Target, bacterial acyl carrier protein: MVFEKVKAILSEQFDVEEDSITLDTSVVDDLGADSLDVVDLLMSIEDEFEIEIPDTEIDNIKTVGELVKYIEEHV

Starting nanobody (both chains are numbered sequentially): EVQLVESGGGLVQPGGSLTLSCAASGFSISDESSAWYRQAPGKKRELVAFITGRGVTDYMDSVKGRFTISRDNAKNSVYLQMNSLRAEDTAVYYCAARNSELRRWSWGQGTLVTVSS

All structures and binding outcomes here are computed predictions, not measurements.

## Mutant 1

Q: Do D58V and W105Y leave predicted binding better or worse than at the start?

A: Far worse. In CDR2, D58 hydrogen-bonds to target S35. In CDR3, W105 lies against target M43 and D47 and hydrogen-bonds to E46. The mutant cannot be placed reliably, so its contacts are unknown.

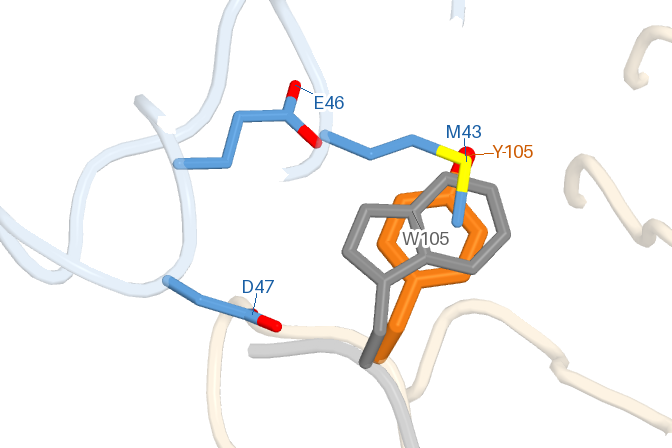
W105Y overlaid on the earlier pose, with the old side chain gray, the new one orange and target M43, E46 and D47 blue. In every panel, a dashed line is a polar contact in that particular model; the description keeps to bonds found in a majority of the models.

## Mutant 2

Q: With W105Y alone, is the nanobody expected to bind less well than the running best?

A: Yes, less well, again without a dependable pose. Tryptophan's larger ring may be needed to anchor this version of the interface.

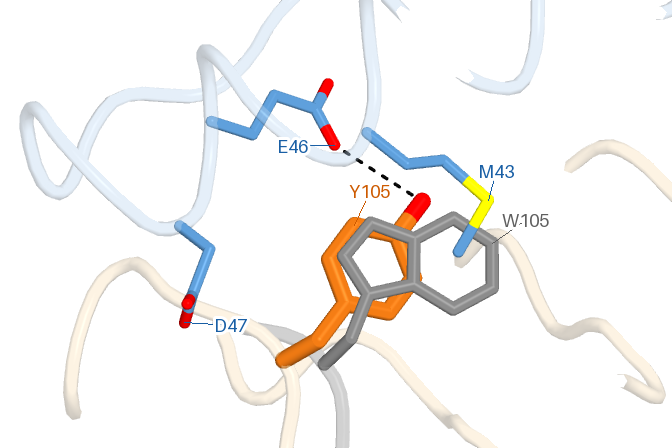
W105Y beside target M43, E46 and D47.

## Mutant 3

Q: Does V56R lose or gain predicted affinity?

A: Neither. Here, valine and arginine at this CDR2 position both lack a lasting contact with the target.

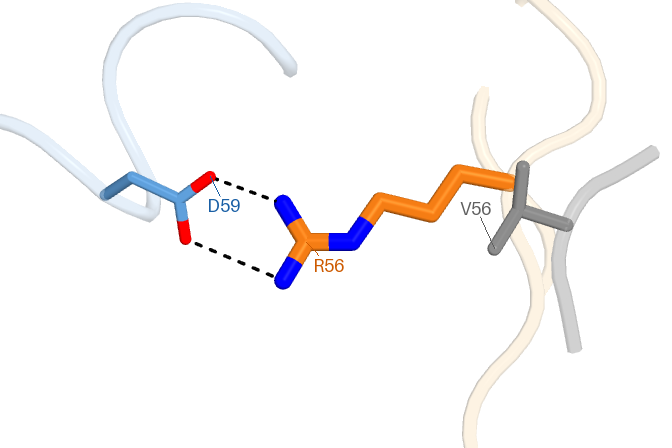
V56R with target D59.

## Mutant 4

Q: Briefly: D58L plus S100Y, and predicted binding?

A: Little effect. L58 gives up the hydrogen bond to target S35 and only grazes that helix, while Y100 in CDR3 settles against target E52. Loss and gain may cancel.

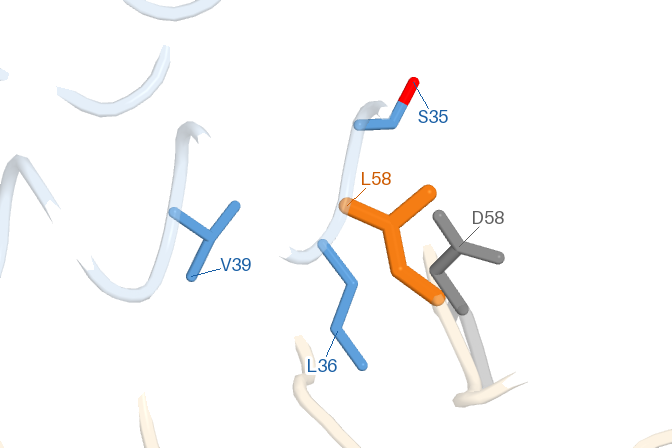
D58L beside target S35, L36 and V39.

## Mutant 5

Q: Is the nanobody a worse binder after S28T?

A: No, it is predicted to bind about the same. This CDR1 position engages the target with neither side chain.

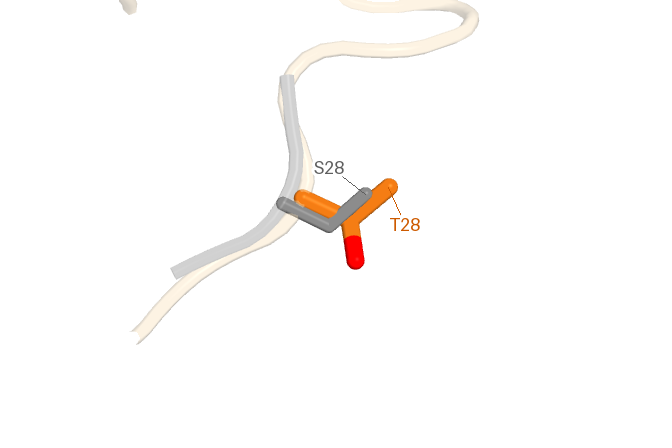
S28T, with no target residue close enough to draw.

## Mutant 6

Q: Is the R54G version a better binder than the running best?

A: No, they are modelled as on par. R54 in CDR2 has no stable contact to lose, and a new hydrogen bond from binder S33 to target D55 brings no evident benefit.

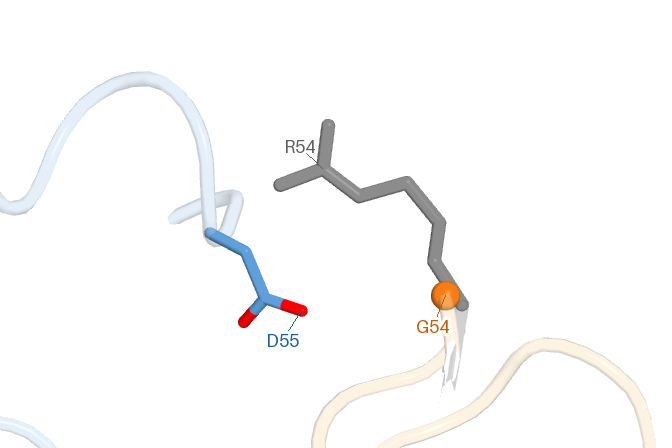
R54G with target D55.

## Mutant 7

Q: Do S33K and R54Y leave binding better or worse?

A: Neither; predicted binding is about equal. K33 in CDR1 gains a salt bridge to target E46 and a hydrogen bond to the target's I53 backbone, while Y54 brushes target D55. The contacts do not explain why the extra bonds bring no gain.

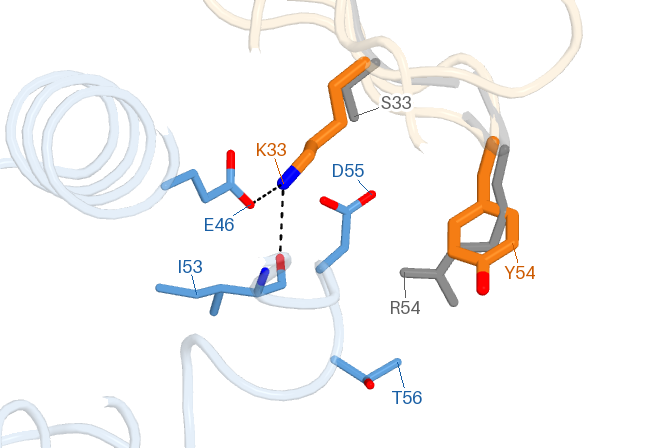
S33K and R54Y with target E46, I53, D55 and T56.

## Mutant 8

Q: Does the T52H, R98N mutant bind less well than the running best?

A: Yes, it is predicted to, and no reliable pose emerges. T52 in CDR2 normally rests on target D55, and R98 in CDR3 forms salt bridges with target E46 and E52. Either added bulk or lost charge could be responsible.

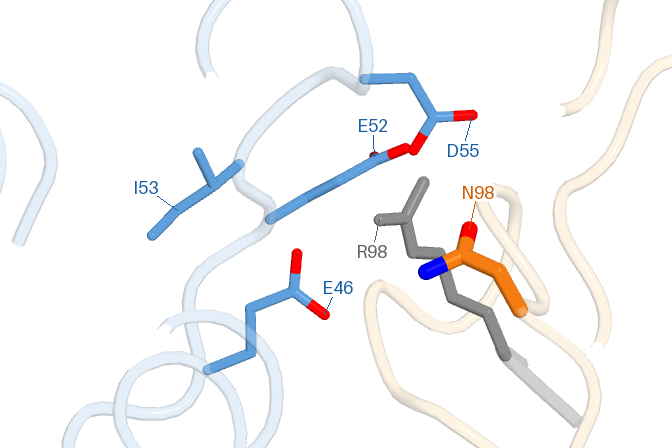
R98N with target E46, E52, I53 and D55.

## Mutant 9

Q: Do G53K and D58I lose or gain predicted affinity?

A: Neither gain nor loss. K53 in CDR2 adds a salt bridge to target E52 and contacts with D55. I58 lies against target S35 and L36 without aspartate's hydrogen bond, perhaps offsetting those additions.

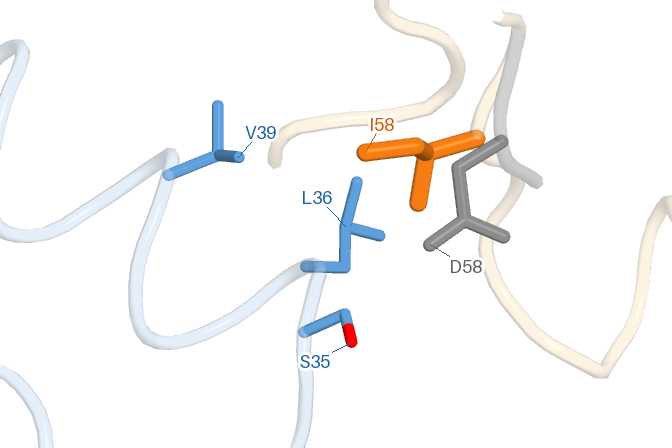
D58I beside target S35, L36 and V39.

## Mutant 10

Q: Briefly: R98W plus E101D, and predicted binding?

A: They improve it, and this mutant replaces the starting design as the running best. W98 trades arginine's salt bridges for packing against target E46, I51 and E52, with a hydrogen bond to E52. Binder R103 also settles onto target E50. Position 101 in CDR3 makes no lasting contact either way, so W98 is the likelier contributor, though it is not tested alone. Even acidic side chains offer carbon stems on which a broad ring can rest.

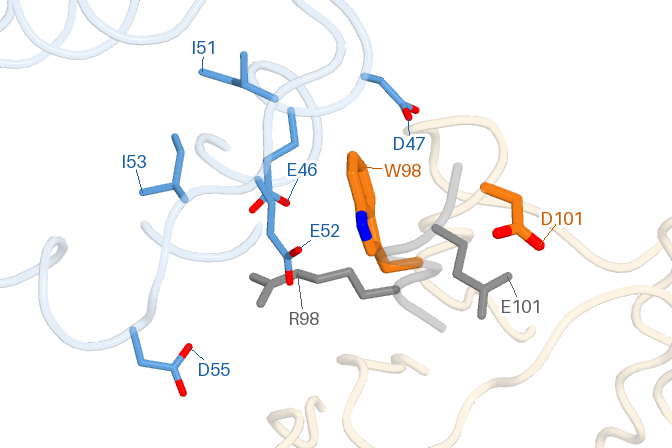
R98W and E101D with target E46, D47, I51, E52, I53 and D55.

## Mutant 11

Q: Is the nanobody a worse binder after T52S and D58V?

A: No, it is predicted to bind far better and becomes the running best. S52 keeps the hydrogen bond and packing that threonine now has with target D55. V58 exchanges a hydrogen bond for wider packing across target S35, L36 and V39. Valine plausibly suits this largely nonpolar patch, but the two substitutions' effects cannot be separated.

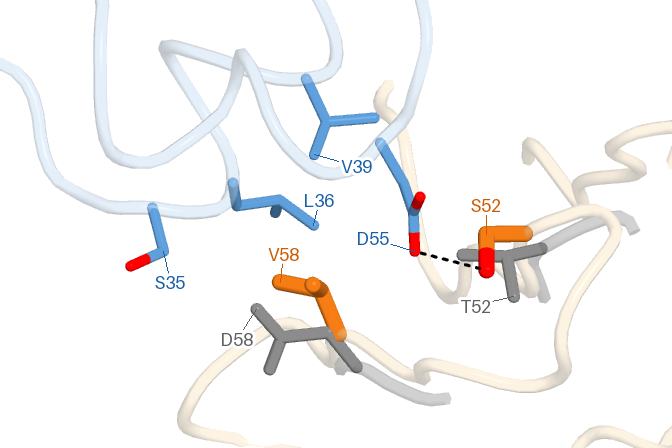
D58V and T52S with target S35, L36, V39 and D55.

## Mutant 12

Q: Is the S52Y, W98Y version a better binder than the running best?

A: No, it is a far poorer one in the prediction. Y52 reaches target V39 and I58 but loses the hydrogen bond to D55. Y98 hydrogen-bonds to the target's I51 backbone but packs only against E52. Either exchange could be costly.

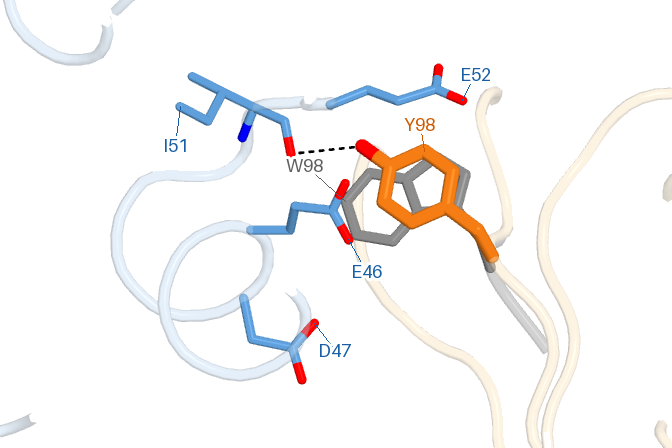
W98Y with target E46, D47, I51 and E52.

## Mutant 13

Q: Do V58T and W98R leave predicted binding better or worse?

A: Far worse. T58 loses touch with target V39, and R98 regains a salt bridge to target E46 but no longer lies against I51. Binder R54 also loses a salt bridge it has by now formed with target D55. The restored charge pair apparently cannot cover these losses.

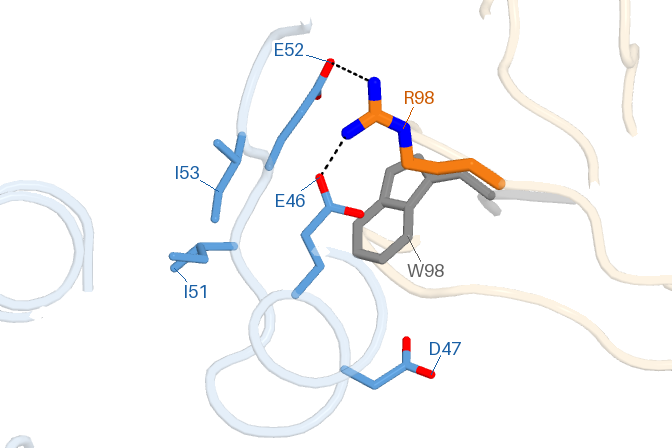
W98R with target E46, D47, I51, E52 and I53.

## Mutant 14

Q: Does the V58D, W105Y mutant bind less well?

A: No, it is expected to bind about as well, and the running best stands. D58 recovers its hydrogen bond to target S35, and Y105 preserves tryptophan's contacts with target M43, E46 and D47. The improved interface may tolerate a tyrosine that the starting one cannot. The result also cautions against crediting V58 alone for mutant 11.

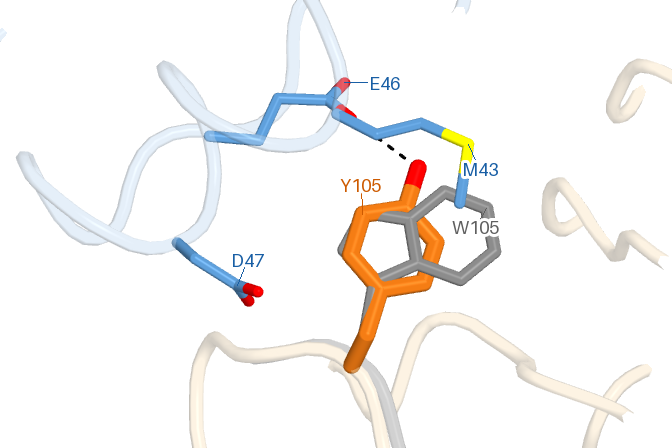
W105Y beside target M43, E46 and D47.

## Mutant 15

Q: Does V56R lose or gain affinity on the present running best?

A: It gains predicted affinity and is carried forward. Valine only skims target D55, whereas arginine hydrogen-bonds to that residue's backbone, rests on target I58 and forms a salt bridge with target D59. The same substitution is neutral in mutant 3, so the intervening changes probably bring this helix within reach.

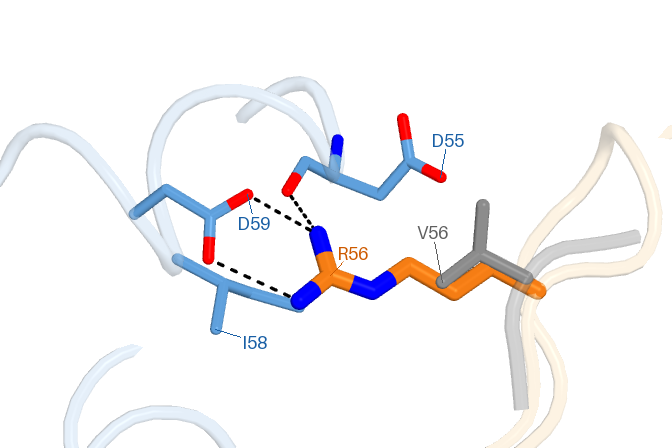
V56R with target D55, I58 and D59.

## Mutant 16

Q: Briefly: R54P plus R103D, and predicted binding?

A: They impair it greatly. P54 loses the salt bridge to target D55 and may distort CDR2, since binder R56 and V58 also shed contacts. D103 in CDR3 still lies against target E50, but now sets acid beside acid.

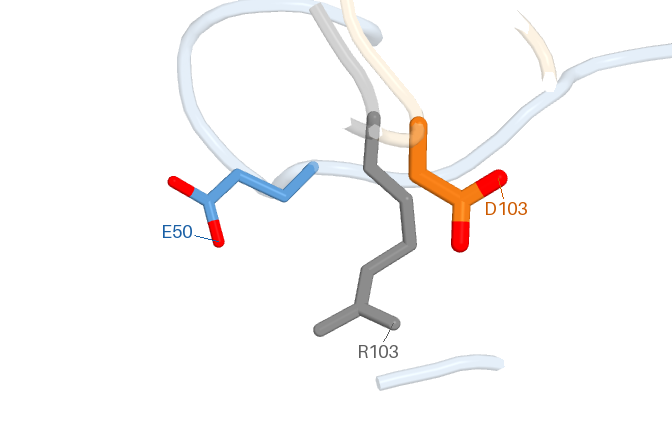
R103D beside target E50.

## Mutant 17

Q: Is the nanobody a worse binder after R56G?

A: Yes, predicted binding is far worse. The contacts with target D55, I58 and D59 disappear, and binder V58 slips off target V39. This single substitution supports arginine's importance, although glycine may also loosen the loop.

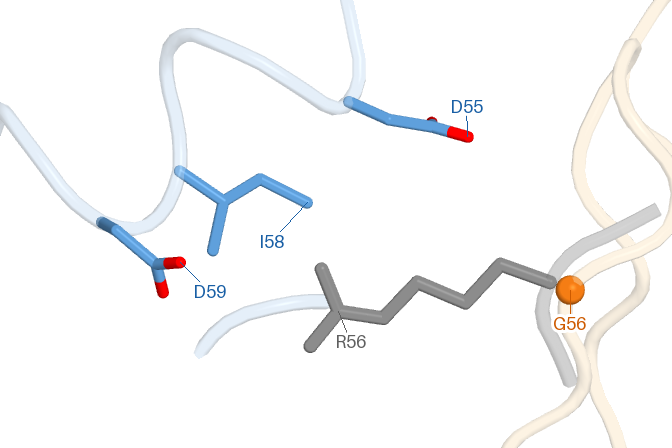
R56G with target D55, I58 and D59.

## Mutant 18

Q: Is the R56K, W98Y version a better binder than the running best?

A: No, it is modelled as far poorer. K56 still reaches target I58 and D59 but misses the D55 backbone. Y98 swaps packing on target I51 for a backbone hydrogen bond and loses the bond to target E52. Keeping charge and aromatic character seems insufficient at one or both sites.

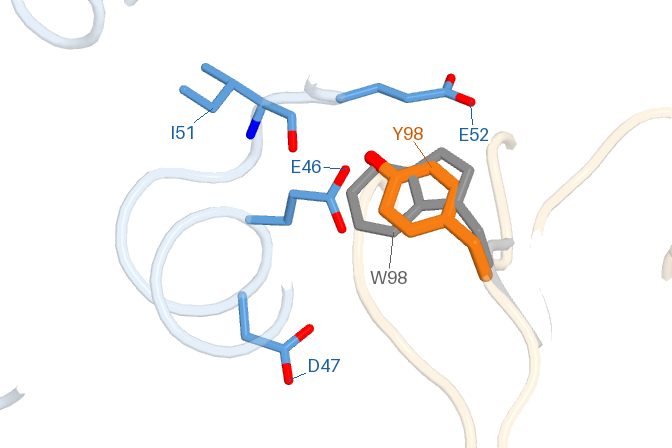
W98Y with target E46, D47, I51 and E52.

## Mutant 19

Q: Do Y59R and R104L leave predicted binding better or worse?

A: Far worse, with no trustworthy pose. Y59 in CDR2 and R104 in CDR3 only graze target L36 and D47, respectively, so their contacts do not explain the drop.

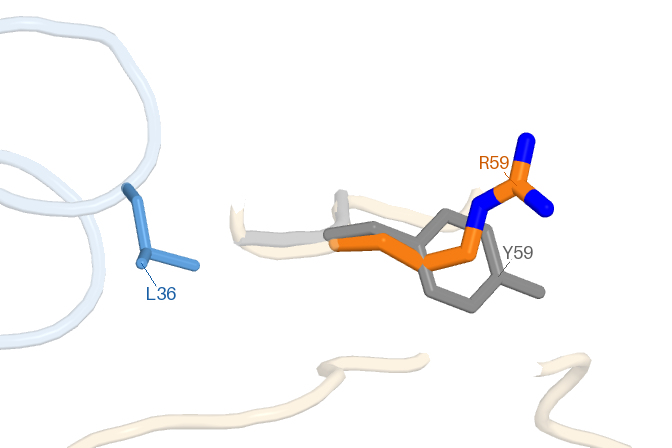
Y59R overlaid on the earlier pose, with target L36.

## What the predictions favor

The overall best is mutant 15, which carries T52S, V56R, D58V, R98W and E101D and is predicted to bind far better than the start.

Its sequence: EVQLVESGGGLVQPGGSLTLSCAASGFSISDESSAWYRQAPGKKRELVAFISGRGRTVYMDSVKGRFTISRDNAKNSVYLQMNSLRAEDTAVYYCAAWNSDLRRWSWGQGTLVTVSS

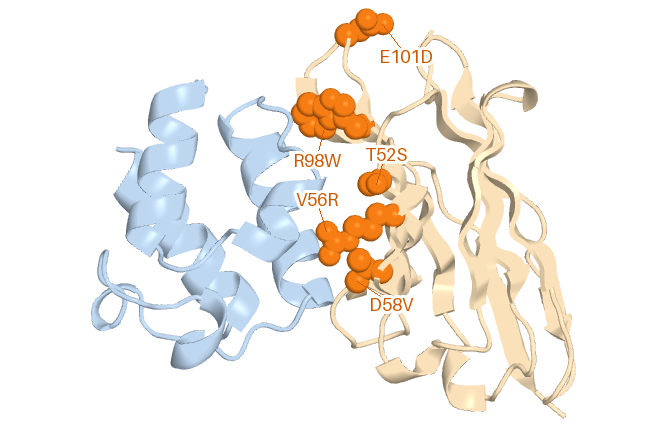
The final complex, with the target pale blue, the binder pale orange and the side chains that differ from the start as orange spheres.

Against this acidic target, the predictions favor packing combined with well-placed positive charge. In CDR3, that means tryptophan at 98 against target E46, I51 and E52, and an aromatic ring at 105 over target M43 and D47, with tryptophan the safer choice.

In CDR2, they favor arginine at 56 reaching target D59, with a small hydroxyl side chain at 52 and arginine at 54 meeting target D55. Valine at 58 fits target L36 and V39, although aspartate is tolerated alongside Y105. Binder Y37, L47 and F50, never varied, cover the target helix from L36 to M43.

The predictions disfavor glycine at 56 and, on the evidence of paired substitutions only, replacing W98, putting a ring at 52, or combining R54P with R103D or Y59R with R104L. Extra salt bridges do not guarantee better predicted binding, and a substitution that is neutral in one design can matter once the surrounding interface changes.